User: How does the starting minibinder sit on its target, an AraC-family DNA-binding response regulator from Bacteroides graminisolvens?

Target sequence: MQFKEYSTLNGLPNNDVQTLFQDSNGFVWVGTKYGLFRYDGYGIQEIKSNLHNPSLLTSNNIQCITEDKLNRLWIGTDNGFNVFNKKTRAIEKIIIPKAKSNNIARILILDNDNALIGTENGLYRYQYSRQAFIELTAKNTAGVFNPTTVKSLLKDSRGDVWIGTWIVGCIV

Starting design: MLEKYKRLTPDQQEKFLKIMGNVPTIIAQMGARAKERAKRDGAGEPEFSEREKRIYAFLFFVANMVLDIELAKQ

The predicted pose of the binder on its target:
């Protein structure tokens, strides 16, 4: 069996790594334009091969990866995002209804039930338990945020959230 | 690696930093785990496990691969 050497070096596509994320188990997740991969320190596994269904993700163009405290990976794509439960191996496919863009640039976990979803055009708060979205706009952020491309999201040590856009950062 | 980075255009540098932006966080998390492990075990200096060393090498490999791909486009 020669899977280890081949999957370590040749299991990752040559093109278009877009993001890296290490989960709570120490696995490095690699988001590419053509799929999601996991490196465990010994080999690389393609997720659609491990899940036996290539249509499990909303898109193979992986933009961002993060993890919540319930061992769920949140996987942003250029067409919505996924929530992958590592314990059950279930994958939820989520499209933001009536959004101008479902190209997911960043996901920031706020707590066990809430996340910020930054898109190419707009910022949303997602409440997982209700499967509900609230768009953050100038009206409901007292003029702090107007819908635009979200380039980055960061939570600081005080718990404040910083939103990187083309022009300025802001706090929500 | 720095020499290759300096040869990139500003747009390519921005792309590289976007792709590799989580690497410092990954290394810090691995360092924190190694430090906690050393404290728990009564060891002196924190050390990466063999798995962690392989992960560190993998991150370096990916960084160089991304740099080489971008330079090849010039």
């Amino acid at each position: 069996m020669q899977f280890k050497e081949y999957s370590t070096l040749n299991g990752l596509p040559n093109n278009d790594v877009q993001t890296l994320f290490q989960d709570s188990n120490g696995f490095v997740w690699v988001g590419t334009k053509y799929g999601l991969f996991r490196y465990d320190g010994y080999g690389i596994q393609e997720i659609k091969s491990n899940l036996h269904n290539p249509s499990l993700l909303t898109s193979n163009n992986i933009q961002c990866i993060t993890e919540d405290k319930l061992n769920r990976l949140w996987i942003g794509t250029d067409n919505g995002f996924n929530v992958f439960n590592k314990k059950t191996r279930a994958i939820e496919k989520i499209i933001i209804p009536k959004a101008k863009s479902n190209n997911i640039a960043r996901i920031l976990i706020l707590d066990n039930d809430n996340a910020l979803i930054g898109t190419e055009n707009g910022l949303y708060r997602y409440q997982y338990s209700r499967q509900a979205f609230i768009e953050l706009t100038a009206k409901n952020t007292a003029g702090v945020f107007n819908p635009t491309t979200v380039k980055s999201l960061l939570k600081d040590s005080r718990g404040d959230v910083w939103i990187g856009t083309w022009i300025v950062g802001c706090i929500v | 690696m720095l020499e290759k980075y300096k040869r990139l255009t500003p747009d390519q540098q921005e792309k590289f930093l976007k792709i590799m932006g989580n690497v410092p966080t990954i290394i810090a998390q691995m360092g924190a785990r190694a430090k906690e492990r050393a404290k728990r075990d009564g060891a002196g200096e924190p050390e990466f496990s063999e798995r962690e060393k392989r992960i560190y090498a993998f991150l370096f490999f990916v960084a160089n691969m991304v740099l080489d791909i971008e330079l090849a486009k010039q």

Expert: Binder helices 2 and 3 cover target strands and loops. The binder's I19, M20, F58 and V62 meet a largely hydrophobic surface including target L12, V17, L20, V30 and Y39, while its R51 and R54 reach the loops around target N25 and Y42. Structures and effects on binding are all computed from a model of the interface, not measured.

User: What does F58Y+L59F+I69V do, in helix 3?

Expert: Predicted affinity falls sharply. Binder Y58 trades target I44 for V28, F59 meets target Q22 and V28, V69 meets target N15, and the binder repositions. A hydroxyl may suit the greasy surface under position 58 poorly, but the swaps aren't separated.

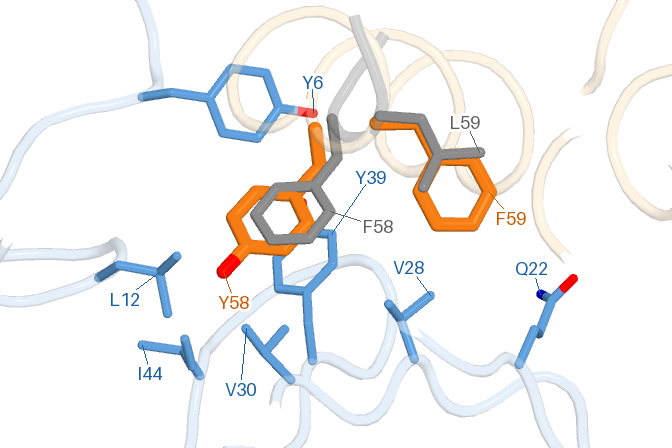
F58Y+L59F near target V28, V30 and Y39, with old side chains gray, new ones orange and target residues blue. Here and below, any dashes link polar atoms that lie close in one sampled model; the text follows the consensus of the predictions, so the two can differ.

User: And Q29L+R33V+R51E?

Expert: This mutant comes out far behind in the prediction. No reliable placement emerges, so its contacts are unknown. It removes both arginines that hydrogen-bonded to the target, R33 to Q22 and R51 to the backbone of N25 and D40, which may contribute.

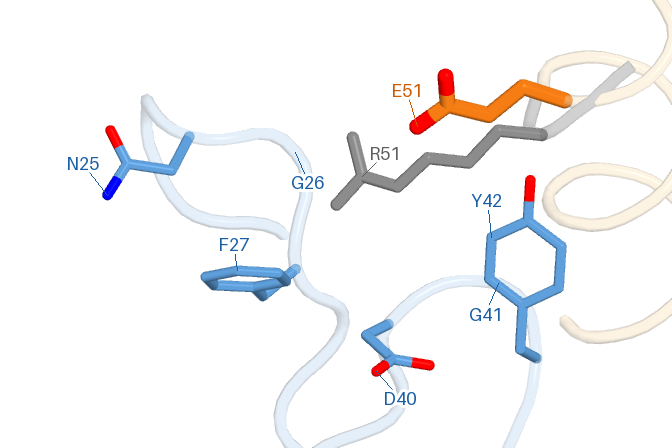
R51E with target N25, D40 and Y42.

User: What about I55Y, in helix 3?

Expert: Predicted affinity falls. Where isoleucine rested against target Y39, tyrosine touches more and hydrogen-bonds to the backbone of target G26 and D40. However, binder R51 loses its bond to target N25, so the ring may be crowding that neighbor.

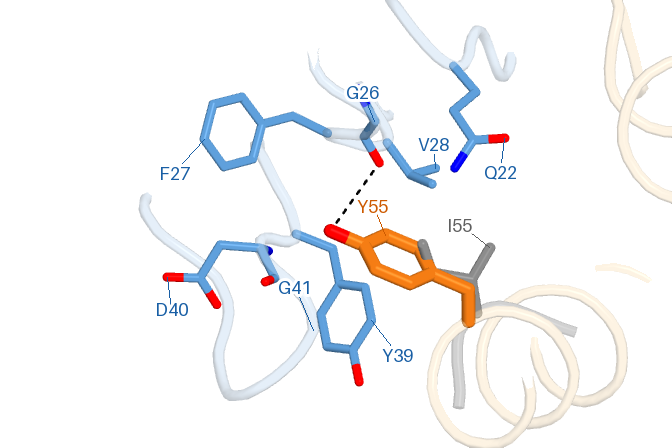
I55Y with target G26, Y39 and D40.

User: R54M, next door?

Expert: It comes out behind in the prediction. Methionine keeps target G41 and finds M1, but loses Y42. Arginine's flat, charged tip probably suits that aromatic ring better.

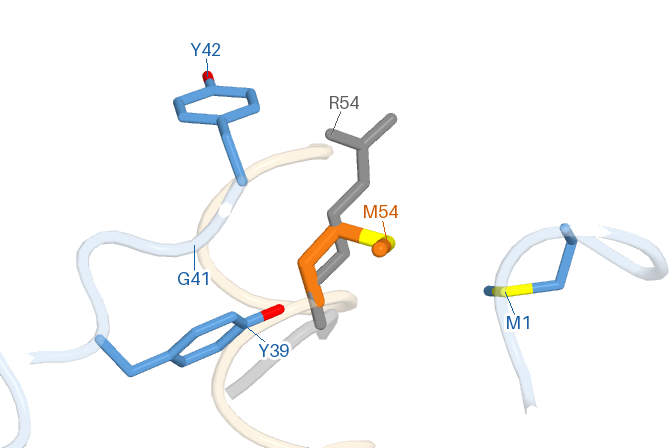
R54M with target M1, G41 and Y42.

User: And K53R?

Expert: Predicted affinity is essentially unchanged. Neither side chain at this helix 3 position stays in touch with the target, and the charge is conserved.

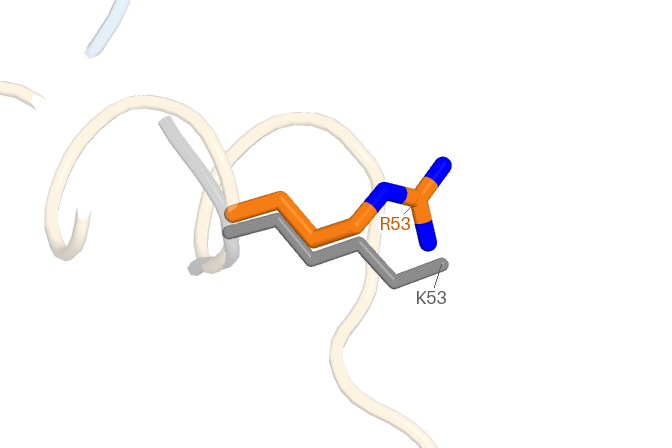
K53R, with no target residue near enough to draw.

User: How does I19Y+I26T+V66W fare?

Expert: It lands far behind in the prediction. On helix 2, Y19 loses target V17 and the smaller T26 loses target F21. On helix 3, W66 hydrogen-bonds to the backbone of target V17, apparently without making up for the lost hydrophobic packing.

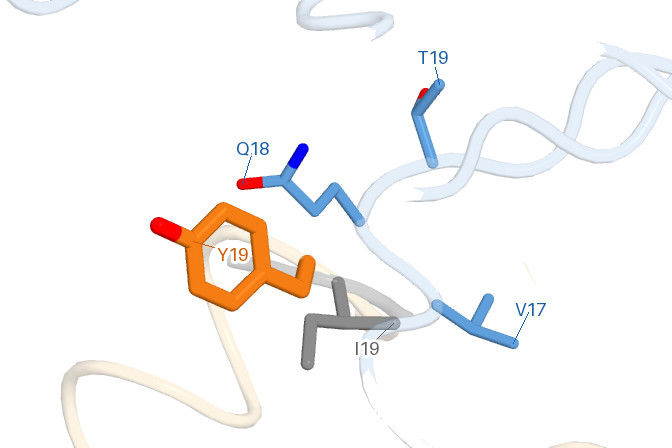
I19Y with target V17, Q18 and T19.

User: What happens with R54Q?

Expert: Predicted affinity drops steeply. The shorter, neutral glutamine retains only target G41, the binder settles differently, and its R51 also leaves target Y42. As with methionine, losing that ring may be costly.

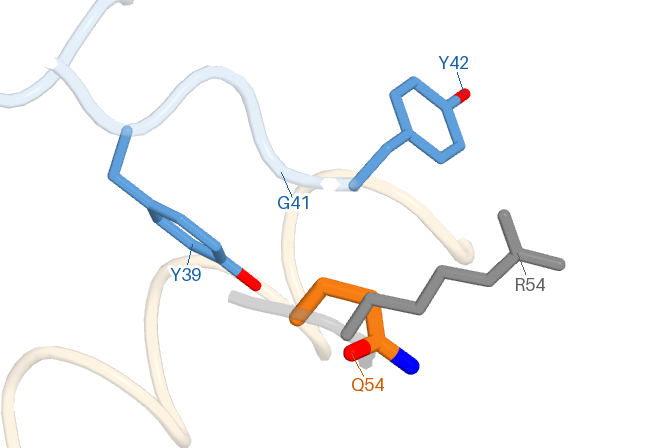
R54Q with target G41 and Y42.

User: And I19L+R54K+I55V?

Expert: The prediction puts it far behind. Although each swap is conservative, the model finds no dependable binding arrangement. All three original residues touched the target, and none can be singled out.

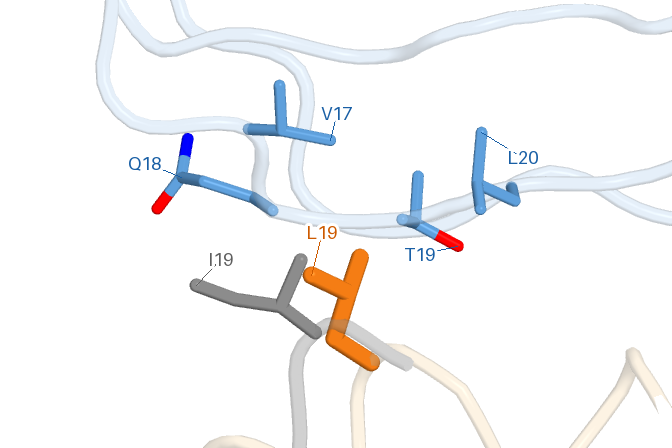
I19L with target V17, Q18 and L20.

User: What about I19M+M30K+V62Y?

Expert: There is a large fall in predicted affinity. Binder M19 gives up target V17 and Q18 for a backbone bond to L20, and K30 only grazes target Q22. Y62 still meets target V17 and L20, but its bulk may help explain why the binder moves and its F58 loses target V30.

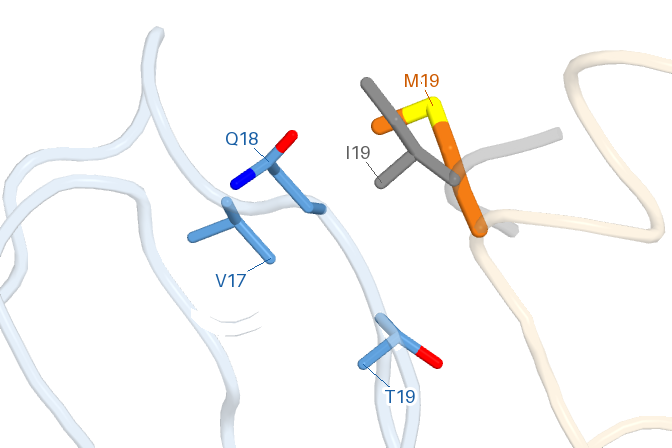
I19M with target V17, Q18 and T19.

User: And F58L alone?

Expert: Predicted affinity falls a long way. Phenylalanine spanned target L12, V30, Y39 and I44, whereas leucine reaches just V28 and Y39. It seems too small to fill this hydrophobic patch.

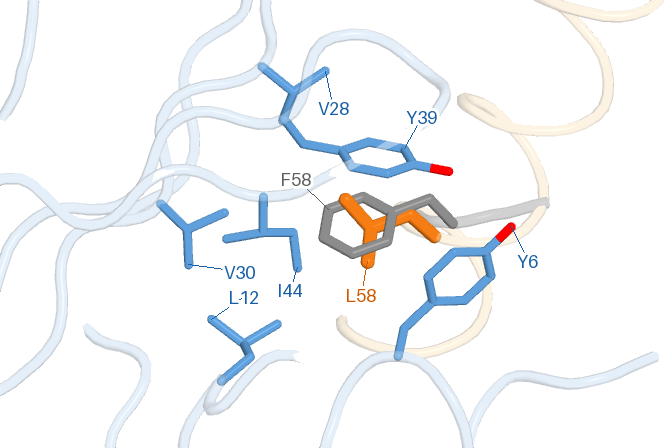
F58L with target L12, V30, Y39 and I44.

User: How about I19L by itself?

Expert: It comes out behind in the prediction. Leucine keeps target V17 and Q18 and adds T19, so the contacts don't explain the decline.

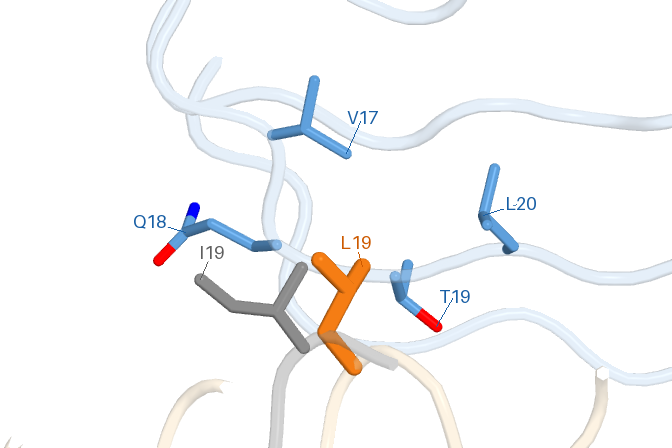
I19L with target V17, Q18 and T19.

User: What does N22Q+F61W+I69V do?

Expert: Predicted affinity rises, making this the best design so far, and all three swaps carry forward. In helix 3, F61 had no lasting contact, but the larger W61 reaches target Y6, L9 and L12, plausibly burying more hydrophobic surface. Binder Q22 rests against target L20 instead of bonding to its backbone, V69 meets target N15, and binder K73 gains a salt bridge to target D16. No swap can be credited alone.

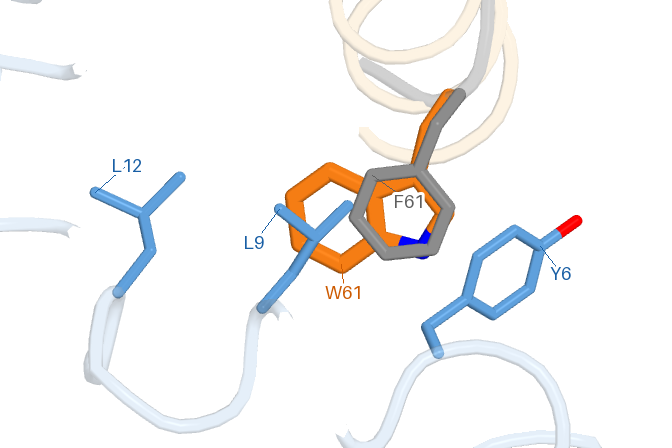
F61W with target Y6, L9 and L12.

User: On that design, what about M20R+I55V+V66A?

Expert: The prediction is about level, so these swaps aren't kept. Binder R20 loses target L20 and A66 loses target V17, while V55 still touches target Y39. A new hydrogen bond from binder Q22 to target T19 may offset the losses.

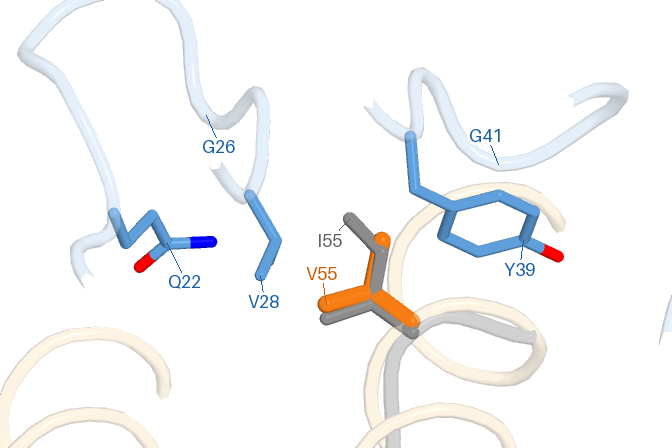
I55V with target V28 and Y39.

User: And R33W, in helix 2?

Expert: It comes out ahead in the prediction and becomes the best design so far. By this stage, arginine only skimmed the target from Q22 to G26. Tryptophan lies against target Q22 and G26, and binder Q29 gains a hydrogen bond to target Q22. A broad ring probably suits the backbone left exposed by glycine.

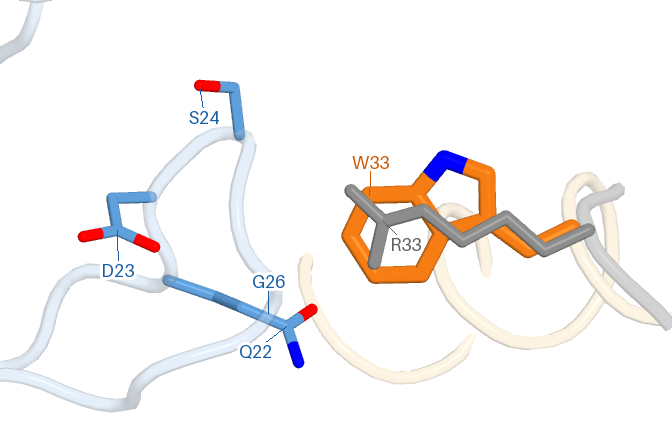
R33W with target Q22, S24 and G26.

User: From there, W33H+F58Y+K73R?

Expert: Predicted affinity goes down. The binder's smaller H33 loses steady contact, and its Y58 keeps target Y39 but loses V30 and I44. R73 preserves the salt bridge to target D16, so the ring swaps are the likelier causes.

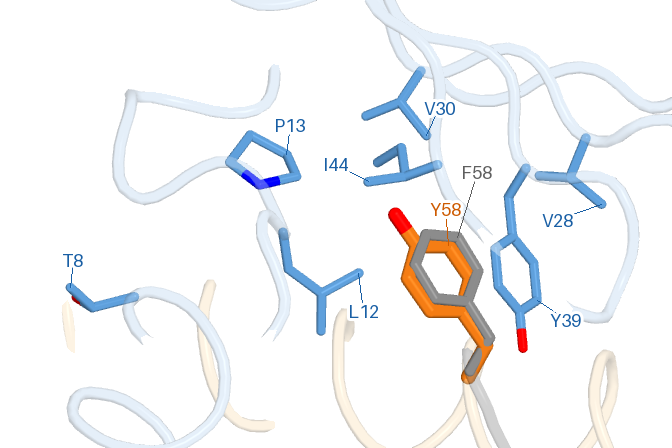
F58Y with target V30, Y39 and I44.

User: What about K18L+Q22N+I26L, all in helix 2?

Expert: This mutant trails the best design so far by a wide margin in the prediction. Binder L18 just brushes target R106 and K151, and L26 still meets target Q22. Restored N22 leaves target L20 for F21 and the backbone of Q22. Binder K15 also loses its salt bridge to target D16, suggesting the helix sits less well.

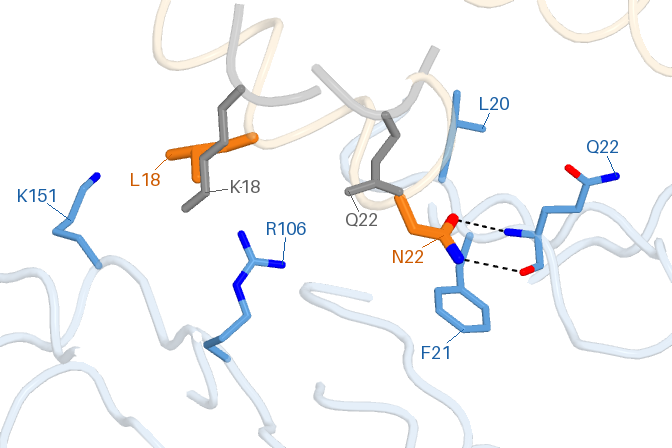
Q22N and K18L, with the old binder overlaid on the new pose, near target L20, F21, Q22, R106 and K151.

User: And A57Y?

Expert: Predicted affinity holds about steady, and the swap isn't kept. Neither alanine nor tyrosine at this helix 3 position makes lasting contact with the target.

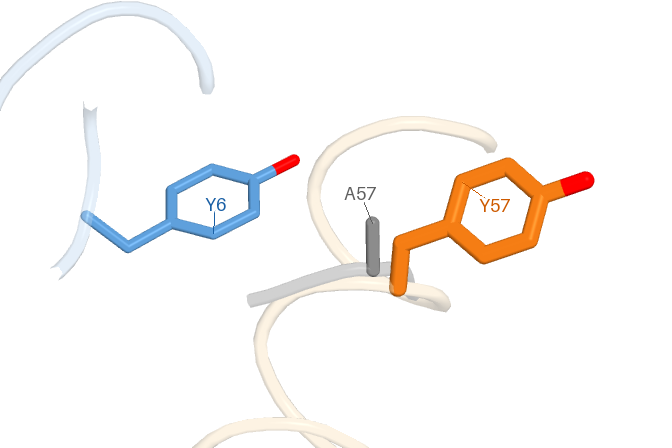
A57Y with target Y6.

User: Which design is best overall?

Expert: The one carrying N22Q+R33W+F61W+I69V, which comes out ahead of the start and has a confidently predicted interface.

Final design: MLEKYKRLTPDQQEKFLKIMGQVPTIIAQMGAWAKERAKRDGAGEPEFSEREKRIYAFLFWVANMVLDVELAKQ

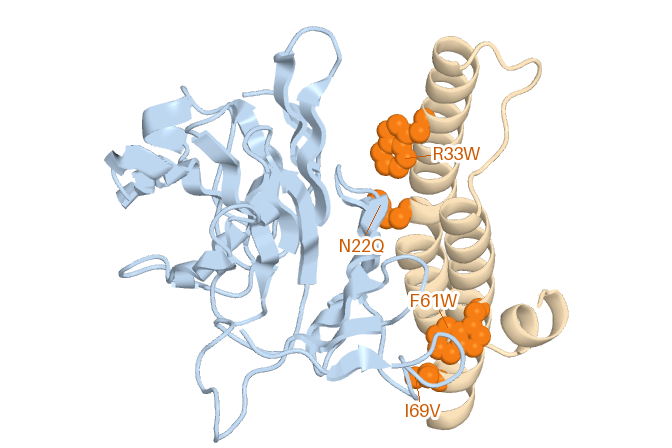
The final complex, with the target pale blue, the binder pale orange and side chains that differ from the start as orange spheres.

User: So what does this target want from a binder?

Expert: The predictions favor a hydrophobic center, with binder F58 over target V30, Y39 and I44, I19 along target V17 to L20, and a compact branched residue at 55 against target Y39. They favor arginine at 54 beside target Y42, and tryptophan at 33 against target Q22 and G26.

Binder W61 near target L12 and Q22 against target L20 also belong to the favored design, though they arrived together with V69. Binder R51 bonds to target loop backbone, and K15 and K73 pair with target D16, but their individual worth is untested.

The predictions disfavor leucine at 19 or 58, methionine or glutamine at 54, and tyrosine at 55. Tyrosine at 58 appears only in combinations that fall behind. Swaps at 53 and 57, which lack steady contacts, make little difference, and extra contacts alone don't guarantee higher predicted affinity.